# Design review: a nanobody against archaeal cytidylate kinase

Target, archaeal cytidylate kinase: MIITISGPPGSGKTTVGRLLAEKMEMEFISTGMVFREMAEERGISLPDFGALALENHDIDKELDKRILALAKTKKDLVLEGRLAAHILHLNGIKAFKIWVFAEEKTRAERISGREGKPVPQVVRENRERAECESARYSTIYGIDVNSLAVYDHVVHSDNMTPDEIVAEIIAKWEAN

Starting nanobody, numbered sequentially rather than by an antibody scheme: EVQLVESGGGLVQAGGSLRLSCVASGIRVERAALAWYRQPPGNERDWVATINGLWETEADSVKGRFTVSRDNAKNTLYLQMNSLEPEDTATYYCWDFLRNIWGQGTLVTVSS

Modelled complex:
């Protein structure tokens, strides 16, 4: 059984994914963890590796290969990542695909509290990043990351605790 | 606007080969995420192979026997099928991920 957890920065997706995996007694893996491992193997700092990935699509290919291998070998997996649902769907791997939604302002406030940046600056940076990523993923993968069509269920995290969100996901899974 | 048209299906003996084509219009195959699916008689549609700008992959059941590829100049997706088995008998469909558009399908029948 595979459940994918995706969402924009500041949506609470990682907290939701970890808690879901704990409650369902599943392994938790994020694409960010795999990316960090790739950087460590190469002796490169995470920021420098991120910059390399923007210019070198072989890094994206290797990341996707590792994610697919995990999805094929793990019995029960919660996989967190921006493209996790898309990559599995494009490779015919069945998963229950979840998007963790939060309003732009909510996400910006959460990030502002963590990073000490003014909310308007976080909003601007989030929008610029989203535009760049959307264009990049369209070019490389032929996908539209702004479409939610790949997801089986959308949970709204603005006014819900992680426990409440996880309970909704479990209930939705059991009803399917 | 977007159309996918499969061809190249037919009757073939086990052990034989076929190449399926999917001619695209309204999109550029070099920029698209495109897949082959097949539907065996009386069964659900199964994933066979995918190609995008970054990688190509094949289902484990056909790996080593089938190869997905494209010709950007002809705007065409291909499925090269070798060492065909009766279990490969199906209608084969081309699929565009972004637009969720399917072709009409091409029938492949593998006789023993």
């Amino acid at each position: 059984m595979i459940i994918t957890i995706s969402g924009p920065p500041g949506s609470g997706k990682t907290t939701v994914g970890r808690l879901l995996a704990e409650k369902m007694e599943m392994e938790f893996i994020s694409t960010g963890m795999v990316f960090r491992e790739m950087a460590e193997e190469r002796g490169i700092s995470l920021p420098d590796f991120g910059a390399l990935a923007l210019e070198n699509h072989d890094i994206d290919k290797e990341l996707d290969k590792r994610i697919l291998a995990l999805a094929k070998t793990k019995k029960d997996l919660v996989l967190e990542g921006r493209l996790a649902a898309h990559i599995l769907h494009l490779n015919g791997i069945k998963a229950f695909k979840i998007w963790v939604f939060a309003e732009e302002k909510t996400r910006a406030e959460r990030i502002s509290g963590r990073e000490g940046k003014p909310v308007p600056q976080v909003v601007r940076e989030n929008r610029e990043r989203a535009e760049c990523e959307s264009a990049r993923y369209s070019t490389i993968y032929g996908i539209d990351v702004n479409s939610l069509a790949v997801y089986d269920h959308v949970v709204h995290s603005d006014n819900m605790t992680p426990d409440e969100i996880v309970a909704e996901i479990i209930a939705k899974w059991e009803a399917n | 606007e977007v159309q996918l048209v499969e061809s190249g299906g037919g009757l073939v003996q086990a052990g034989g080969s076929l190449r399926l084509s999917c001619v695209a219009s309204g999109i550029r195959v070099e920029r698209a995420a495109l897949a082959w699916y097949r539907q065996p008689p009386g069964n659900e549609r199964d994933w066979v192979a995918t190609i995008n700008g970054l990688w190509e992959t094949e289902a484990d059941s056909v790996k080593g026997r089938f190869t997905v590829s494209r010709d950007n100049a002809k705007n065409t997706l291909y499925l090269q099928m070798n060492s065909l088995e009766p279990e490969d008998t199906a209608t084969y469909y081309c699929w565009d991920f972004l637009r969720n558009i399917w072709g009409q399908g091409t029938l492949v029948t593998v006789s023993s």

All structures and binding outcomes here were predicted computationally, and none has been measured.

## 1. Leu54 to Arg

Changing the binder's Leu54 to Arg, in CDR2, seemed to hurt predicted binding badly. Leucine had rested against the target's His57, Asp60, Lys61, Ile140 and Tyr141. The variant could not be placed reliably, perhaps because a long, positive side chain suited neither the hydrophobic Ile140 nor the like-charged Lys61.

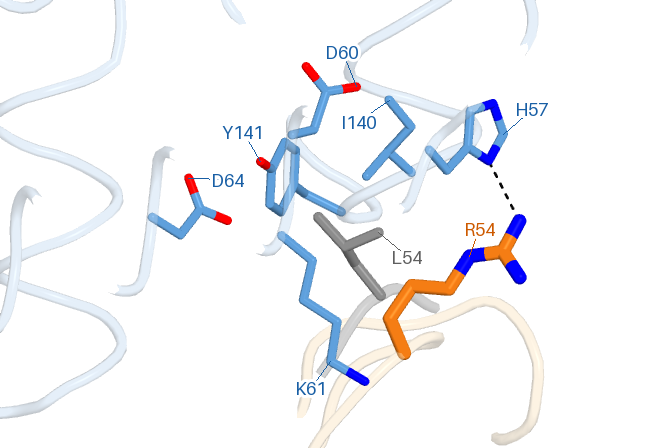
Binder Leu54 (gray) to Arg (orange), with target His57, Asp60, Lys61, Asp64, Ile140 and Tyr141 in blue. Throughout, dashed lines are the polar contacts of just the one model drawn; some don't hold up in repeat predictions, and the text doesn't count them.

## 2. Leu54 to Tyr

Predicted engagement of the target by the Leu54 to Tyr variant waned sharply. No dependable binding mode emerged. Since tyrosine is uncharged, its large, rigid ring may simply have fitted poorly where leucine had bridged target Lys61 and Ile140.

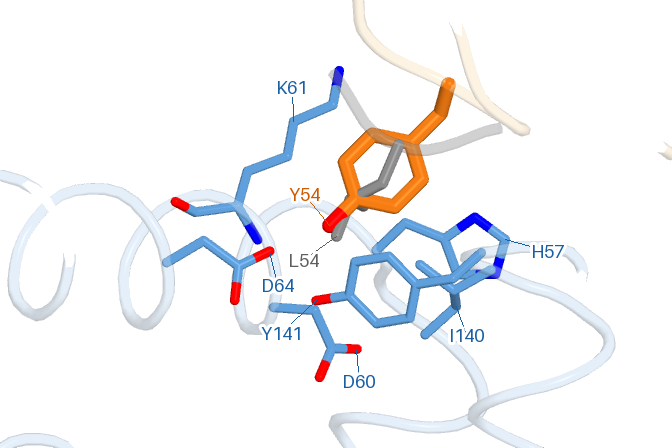
Leu54 to Tyr, with target His57, Asp60, Lys61, Ile140 and Tyr141.

## 3. Trp55 to Tyr

Mutating Trp55 to Tyr in CDR2 greatly reduced modelled engagement relative to the reference, still the starting design. Tryptophan had hydrogen-bonded to target Asp64 while lying against Lys61, Leu90 and Asn91. Tyrosine kept the bond and the Lys61 contact but no longer reached Leu90 or Asn91, and binder Trp47 lost its bond to the Leu90 backbone. The breadth of the indole ring probably mattered.

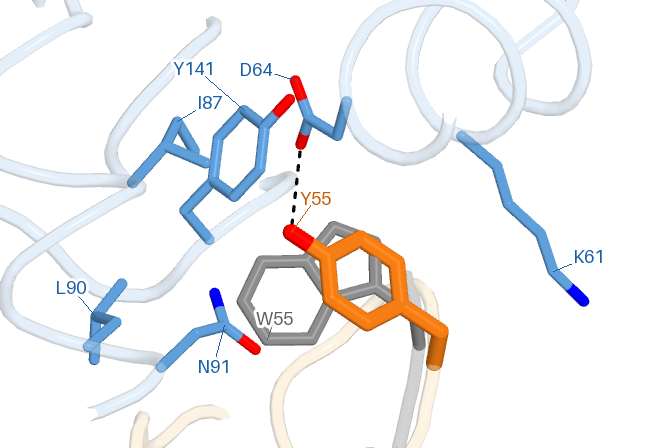
Trp55 to Tyr, with target Lys61, Asp64, Leu90 and Asn91.

## 4. Trp55 to Gln

The Trp55 to Gln mutation was predicted to hurt severely. Glutamine can donate a hydrogen bond, as tryptophan had to target Asp64, yet the complex could not be modelled with confidence. This again suggested that a donor was insufficient without a broad aromatic surface.

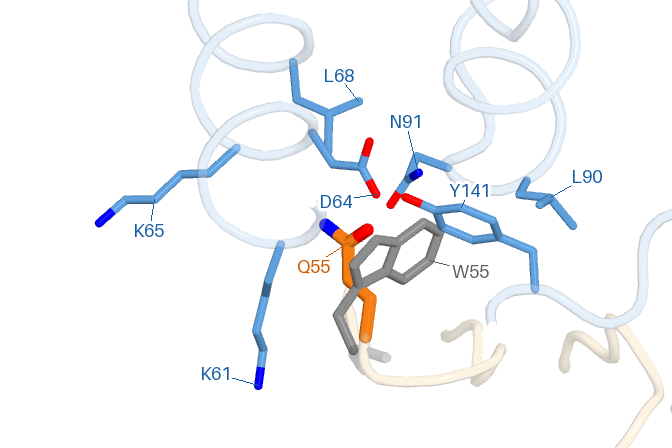
Trp55 to Gln, with target Lys61, Asp64, Leu90 and Asn91.

## 5. Phe97 to Met

Computed engagement fell steeply with Phe97 to Met, in CDR3. The phenyl ring had sat among target His86, His89, Leu90 and Ile143, whereas the variant had no trustworthy placement. Methionine is hydrophobic too, but its flexible chain presumably could not replace a flat ring.

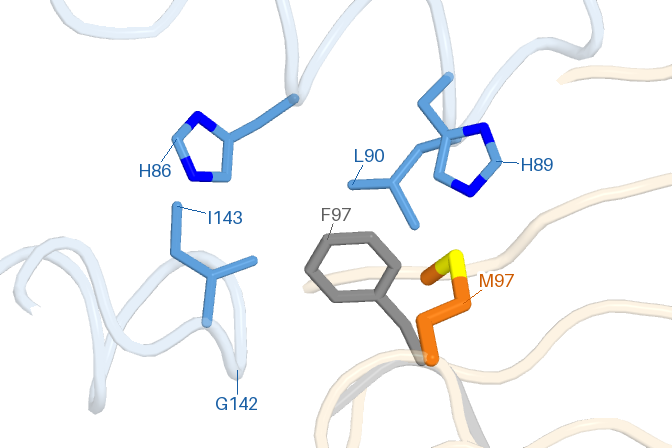
Phe97 to Met, overlaid on the earlier design's pose, with target His86, His89, Leu90 and Ile143.

## 6. Thr57 to Asn

Thr57 to Asn, in CDR2, left predicted engagement comparable to the reference. Asparagine preserved the hydrogen bond to target Asn91 without threonine's packing there, and binder Lys63 came near the like-charged target Lys72. Neither difference appeared costly, but with no gain, threonine stayed.

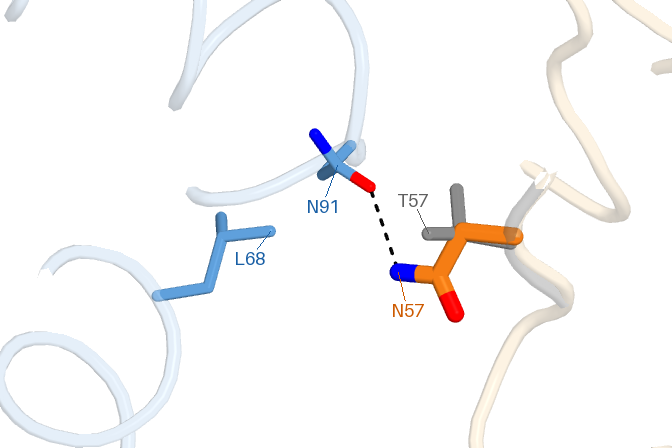
Thr57 to Asn, with target Leu68 and Asn91.

## 7. Trp95 to Leu

Changing Trp95 to Leu in CDR3 seemed to do great harm to modelled binding. Tryptophan had only grazed target His89 and Leu90, and leucine made no consistent contact. So small a difference did not explain so large a loss.

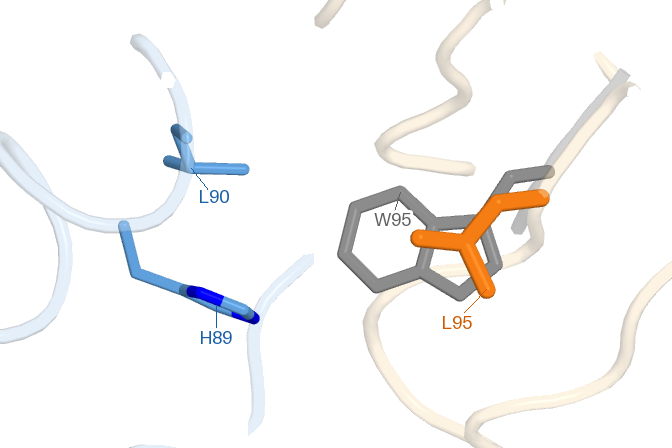
Trp95 to Leu, with target His89 and Leu90.

## 8. Trp95 to Phe

Predicted engagement by the Trp95 to Phe variant persisted essentially unchanged, and tryptophan was retained. Phenylalanine also made no lasting target contact. Binder Trp47 lost its bond to target Leu90, and binder Phe97 its contacts with target His86 and Ile143. That phenylalanine was tolerated where leucine was not suggested that an aromatic ring here supports the binder's own structure.

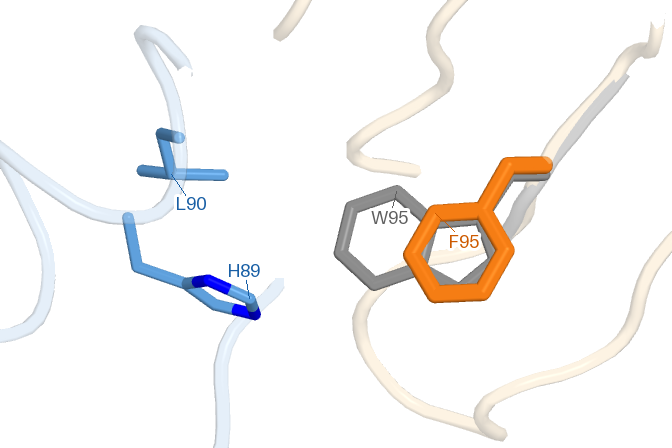
Trp95 to Phe, with target His89 and Leu90.

## 9. Asn52 to Asp

Asn52 to Asp, in CDR2, put computed engagement far below the reference. Asparagine had leaned on target Tyr141, and the variant's placement was uncertain. As the side chains are nearly the same shape, the new charge or the loss of an amide donor was the likely cause.

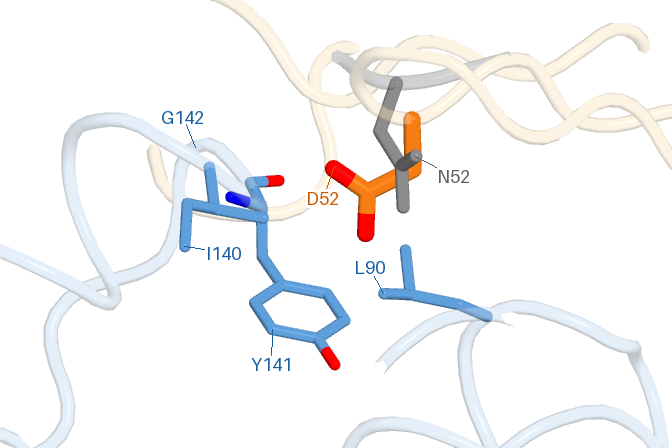
Asn52 to Asp, overlaid on the earlier design's pose, with target Leu90, Ile140, Tyr141 and Gly142.

## 10. Gly53 to Pro

The Gly53 to Pro mutation in CDR2 was predicted to help, and this variant became the reference. Glycine had made a backbone hydrogen bond with target Ile140. Proline, which has no backbone NH, instead nestled against Ile140 and Tyr141, while binder Leu54 now bonded to the Ile140 backbone. The added nonpolar contact, and possibly a stiffer loop, may have accounted for the gain.

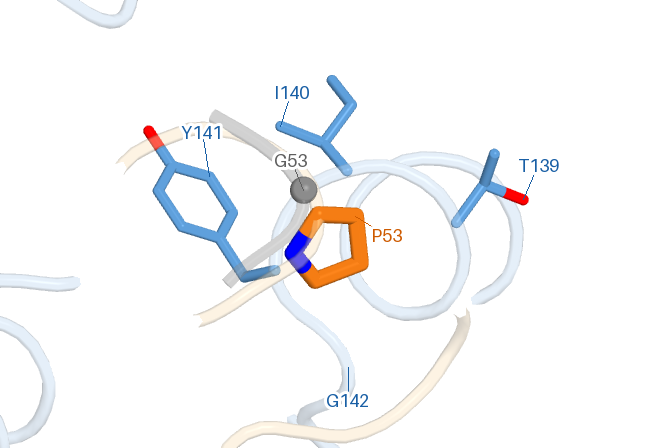
Gly53 to Pro, with target Thr139, Ile140, Tyr141 and Gly142.

## 11. Phe97 to Leu

Modelled engagement weakened drastically with Phe97 to Leu. In the new reference, the ring touched target Val150 as well as His86, His89, Leu90 and Ile143. Leucine, like methionine, gave no credible complex, which suggested that hydrophobicity alone did not satisfy this histidine-lined site.

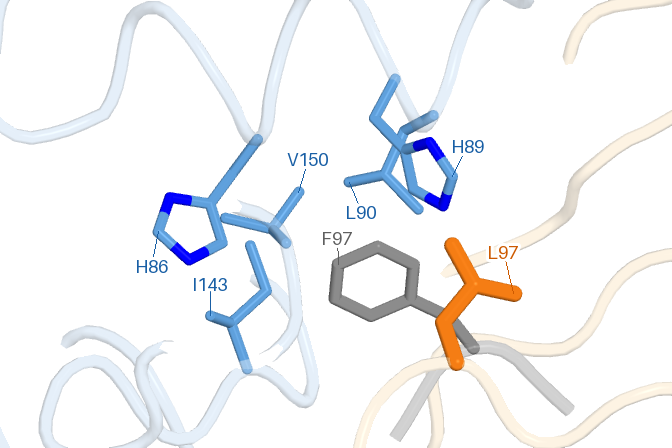
Phe97 to Leu, with target His86, His89, Leu90, Ile143 and Val150.

## 12. Leu54 to Asp

Leu54 to Asp left predicted engagement much lower than the reference. Leucine had contacted target His57, Asp60, Lys61 and Tyr141, while the variant could not be positioned with confidence. Aspartate probably offered too little nonpolar surface, and its charge may have been unwelcome near the target's Asp60.

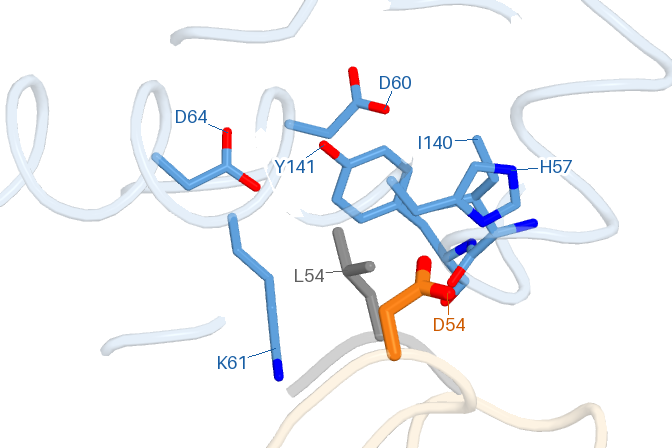
Leu54 to Asp, overlaid on the earlier design's pose, with target His57, Asp60, Lys61, Ile140 and Tyr141.

## 13. Thr57 to Ser

Changing Thr57 to Ser seemed to make little difference to predicted binding, and it was not carried forward. Serine kept the hydrogen bond to target Asn91 but lost the packing. As with asparagine, the polar contact appeared sufficient without threonine's methyl group.

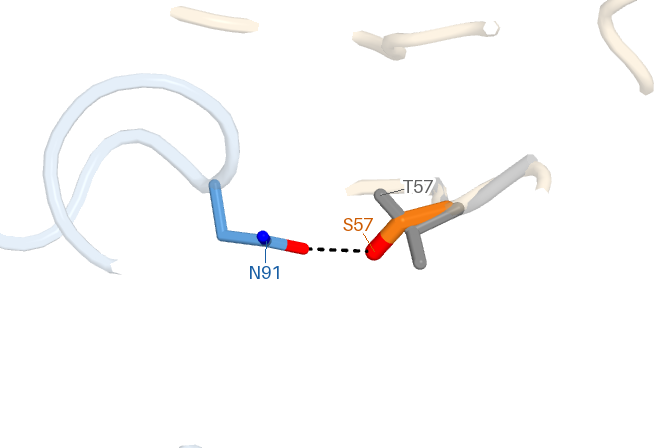
Thr57 to Ser, with target Asn91.

## 14. Leu98 to Asn

Computed engagement intensified with Leu98 to Asn in CDR3, which joined Pro53 in the reference. Leucine had merely rested on target Asp144. Asparagine hydrogen-bonded to the backbone of Gly142 and Asp144 and lay against Ile143 and Asp144, so its amide probably suited this loop's available peptide groups better. Binder Ala33 also gained contact with target Leu90, and binder Pro53 with target Gly142.

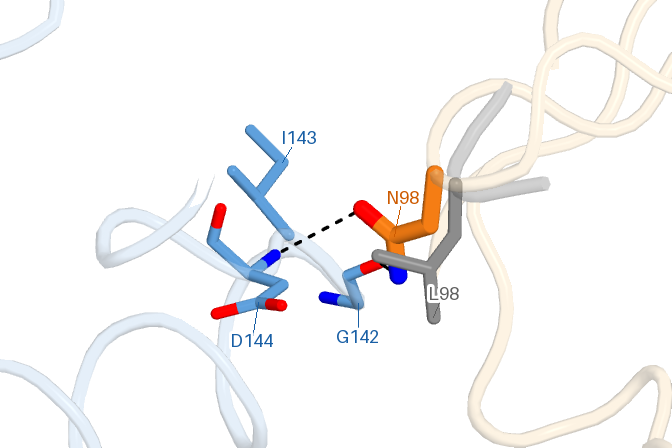
Leu98 to Asn, with target Gly142, Ile143 and Asp144.

## 15. Thr50 to Lys

With Thr50 to Lys in CDR2, modelled engagement was on a par with the reference, so threonine remained. Lysine gave up the hydrogen bond to the target's Leu90 backbone but lay along Leu90 and Asn91. Binder Trp55 gained packing against target Asp64, Ile140 and Tyr141, while binder Leu54 lost contact with target Asp60 and Lys61 and its backbone bond to Ile140. These shifts may have roughly cancelled.

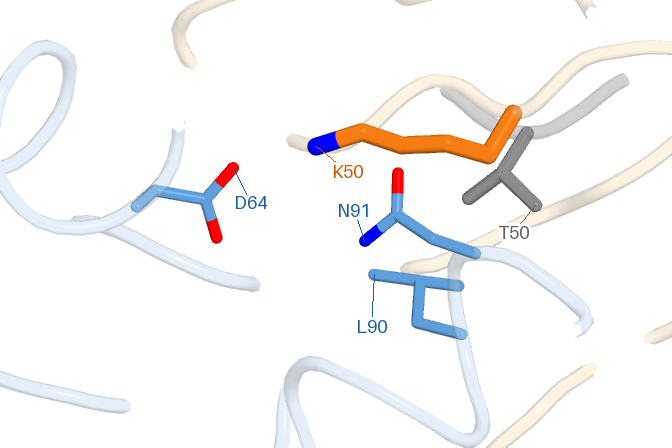
Thr50 to Lys, with target Asp64, Leu90 and Asn91.

## 16. Leu54 to Asp

Leu54 to Asp, now alongside both Pro53 and Asn98, was predicted to hurt greatly. Aspartate formed a salt bridge with target Lys61 and kept the Ile140 contacts, but lost leucine's packing against target His57, Asp60 and Tyr141. Binder Ala33 and Pro53 drew away from target Leu90 and Ile140 respectively, and binder Trp47 lost its hydrogen bond. The ion pair apparently could not repay the lost packing.

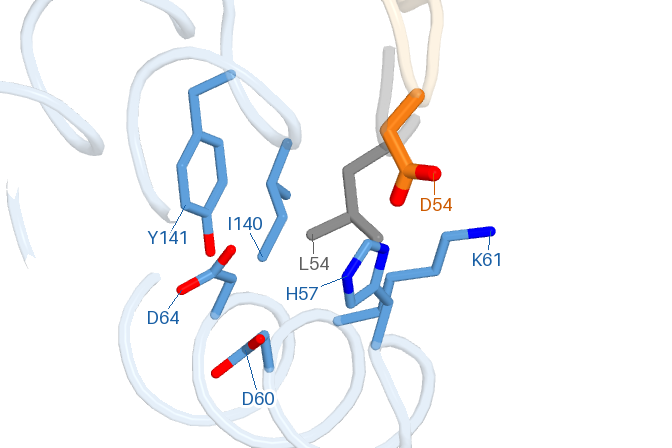
Leu54 to Asp, with target His57, Asp60, Lys61, Ile140 and Tyr141.

## 17. Phe97 to Tyr

Predicted engagement by the Phe97 to Tyr variant held about steady, and phenylalanine was kept. Tyrosine stayed against target His86, His89, Leu90 and Ile143, adding a hydrogen bond to His86 but losing contact with Val150. Set beside methionine and leucine, this pointed to the aromatic ring as the essential feature.

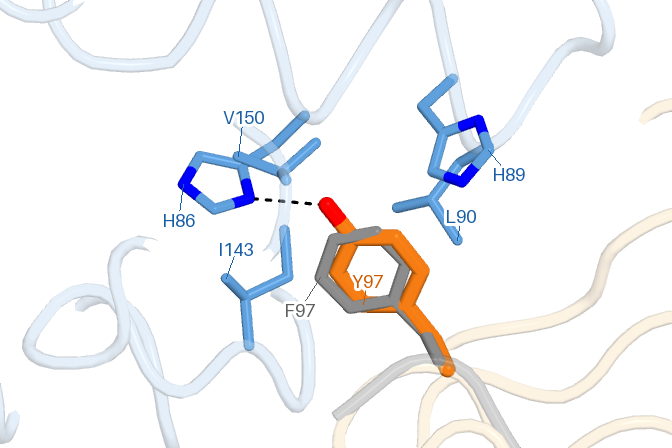
Phe97 to Tyr, with target His86, His89, Leu90, Ile143 and Val150.

## 18. Leu54 to Val

Leu54 to Val sharply reduced computed engagement relative to the reference. Valine still touched target Lys61 and Ile140, bonding to both through its backbone, but fell short of target His57, Asp60 and Tyr141. Binder Trp55 traded target Lys61 for Tyr141, binder Ala33 left target Leu90, and binder Thr57 lost its bond to target Asn91. Even a nonpolar side chain apparently needed leucine's reach.

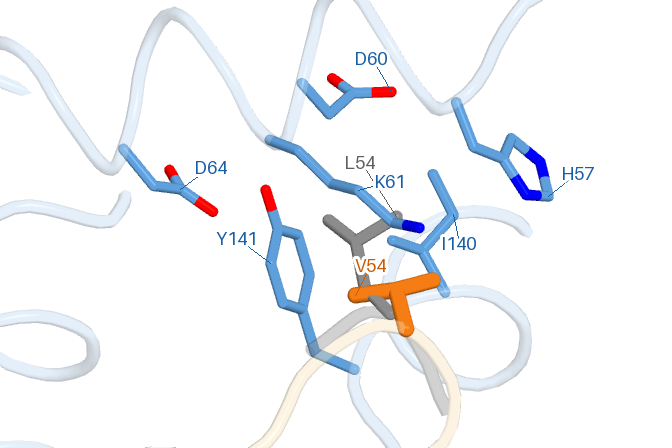
Leu54 to Val, with target His57, Asp60, Lys61, Ile140 and Tyr141.

## The final design and what the target wants

The best design carried Gly53 to Pro and Leu98 to Asn, and was predicted to bind far better than the start, with a confidently modelled interface.

Final sequence: EVQLVESGGGLVQAGGSLRLSCVASGIRVERAALAWYRQPPGNERDWVATINPLWETEADSVKGRFTVSRDNAKNTLYLQMNSLEPEDTATYYCWDFNRNIWGQGTLVTVSS

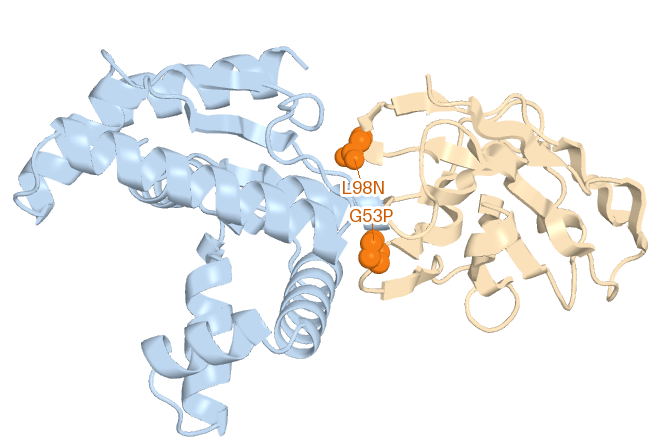
The whole final complex, with the target pale blue, the binder pale orange, and binder Pro53 and Asn98 as orange spheres.

The predictions favored an interface carried by binder positions 54, 55 and 97. They preferred leucine at 54 to span target His57, Lys61 and Tyr141, tryptophan at 55 to bond with target Asp64 while covering Leu90 and Asn91, and phenylalanine or tyrosine at 97 against target His86 and His89. Around these, they favored proline at 53 against target Ile140 and Tyr141, and asparagine at 98 to bond with the backbone of the adjoining target loop.

Binder position 52 did better with a neutral amide, and 95 with an aromatic ring. Position 57 accepted small polar residues that kept the bond to target Asn91, and 50 tolerated lysine. The predictions argued against charged, bulkier or shorter residues at 54, smaller ones at 55, aliphatic ones at 95 or 97, and a negative charge at 52.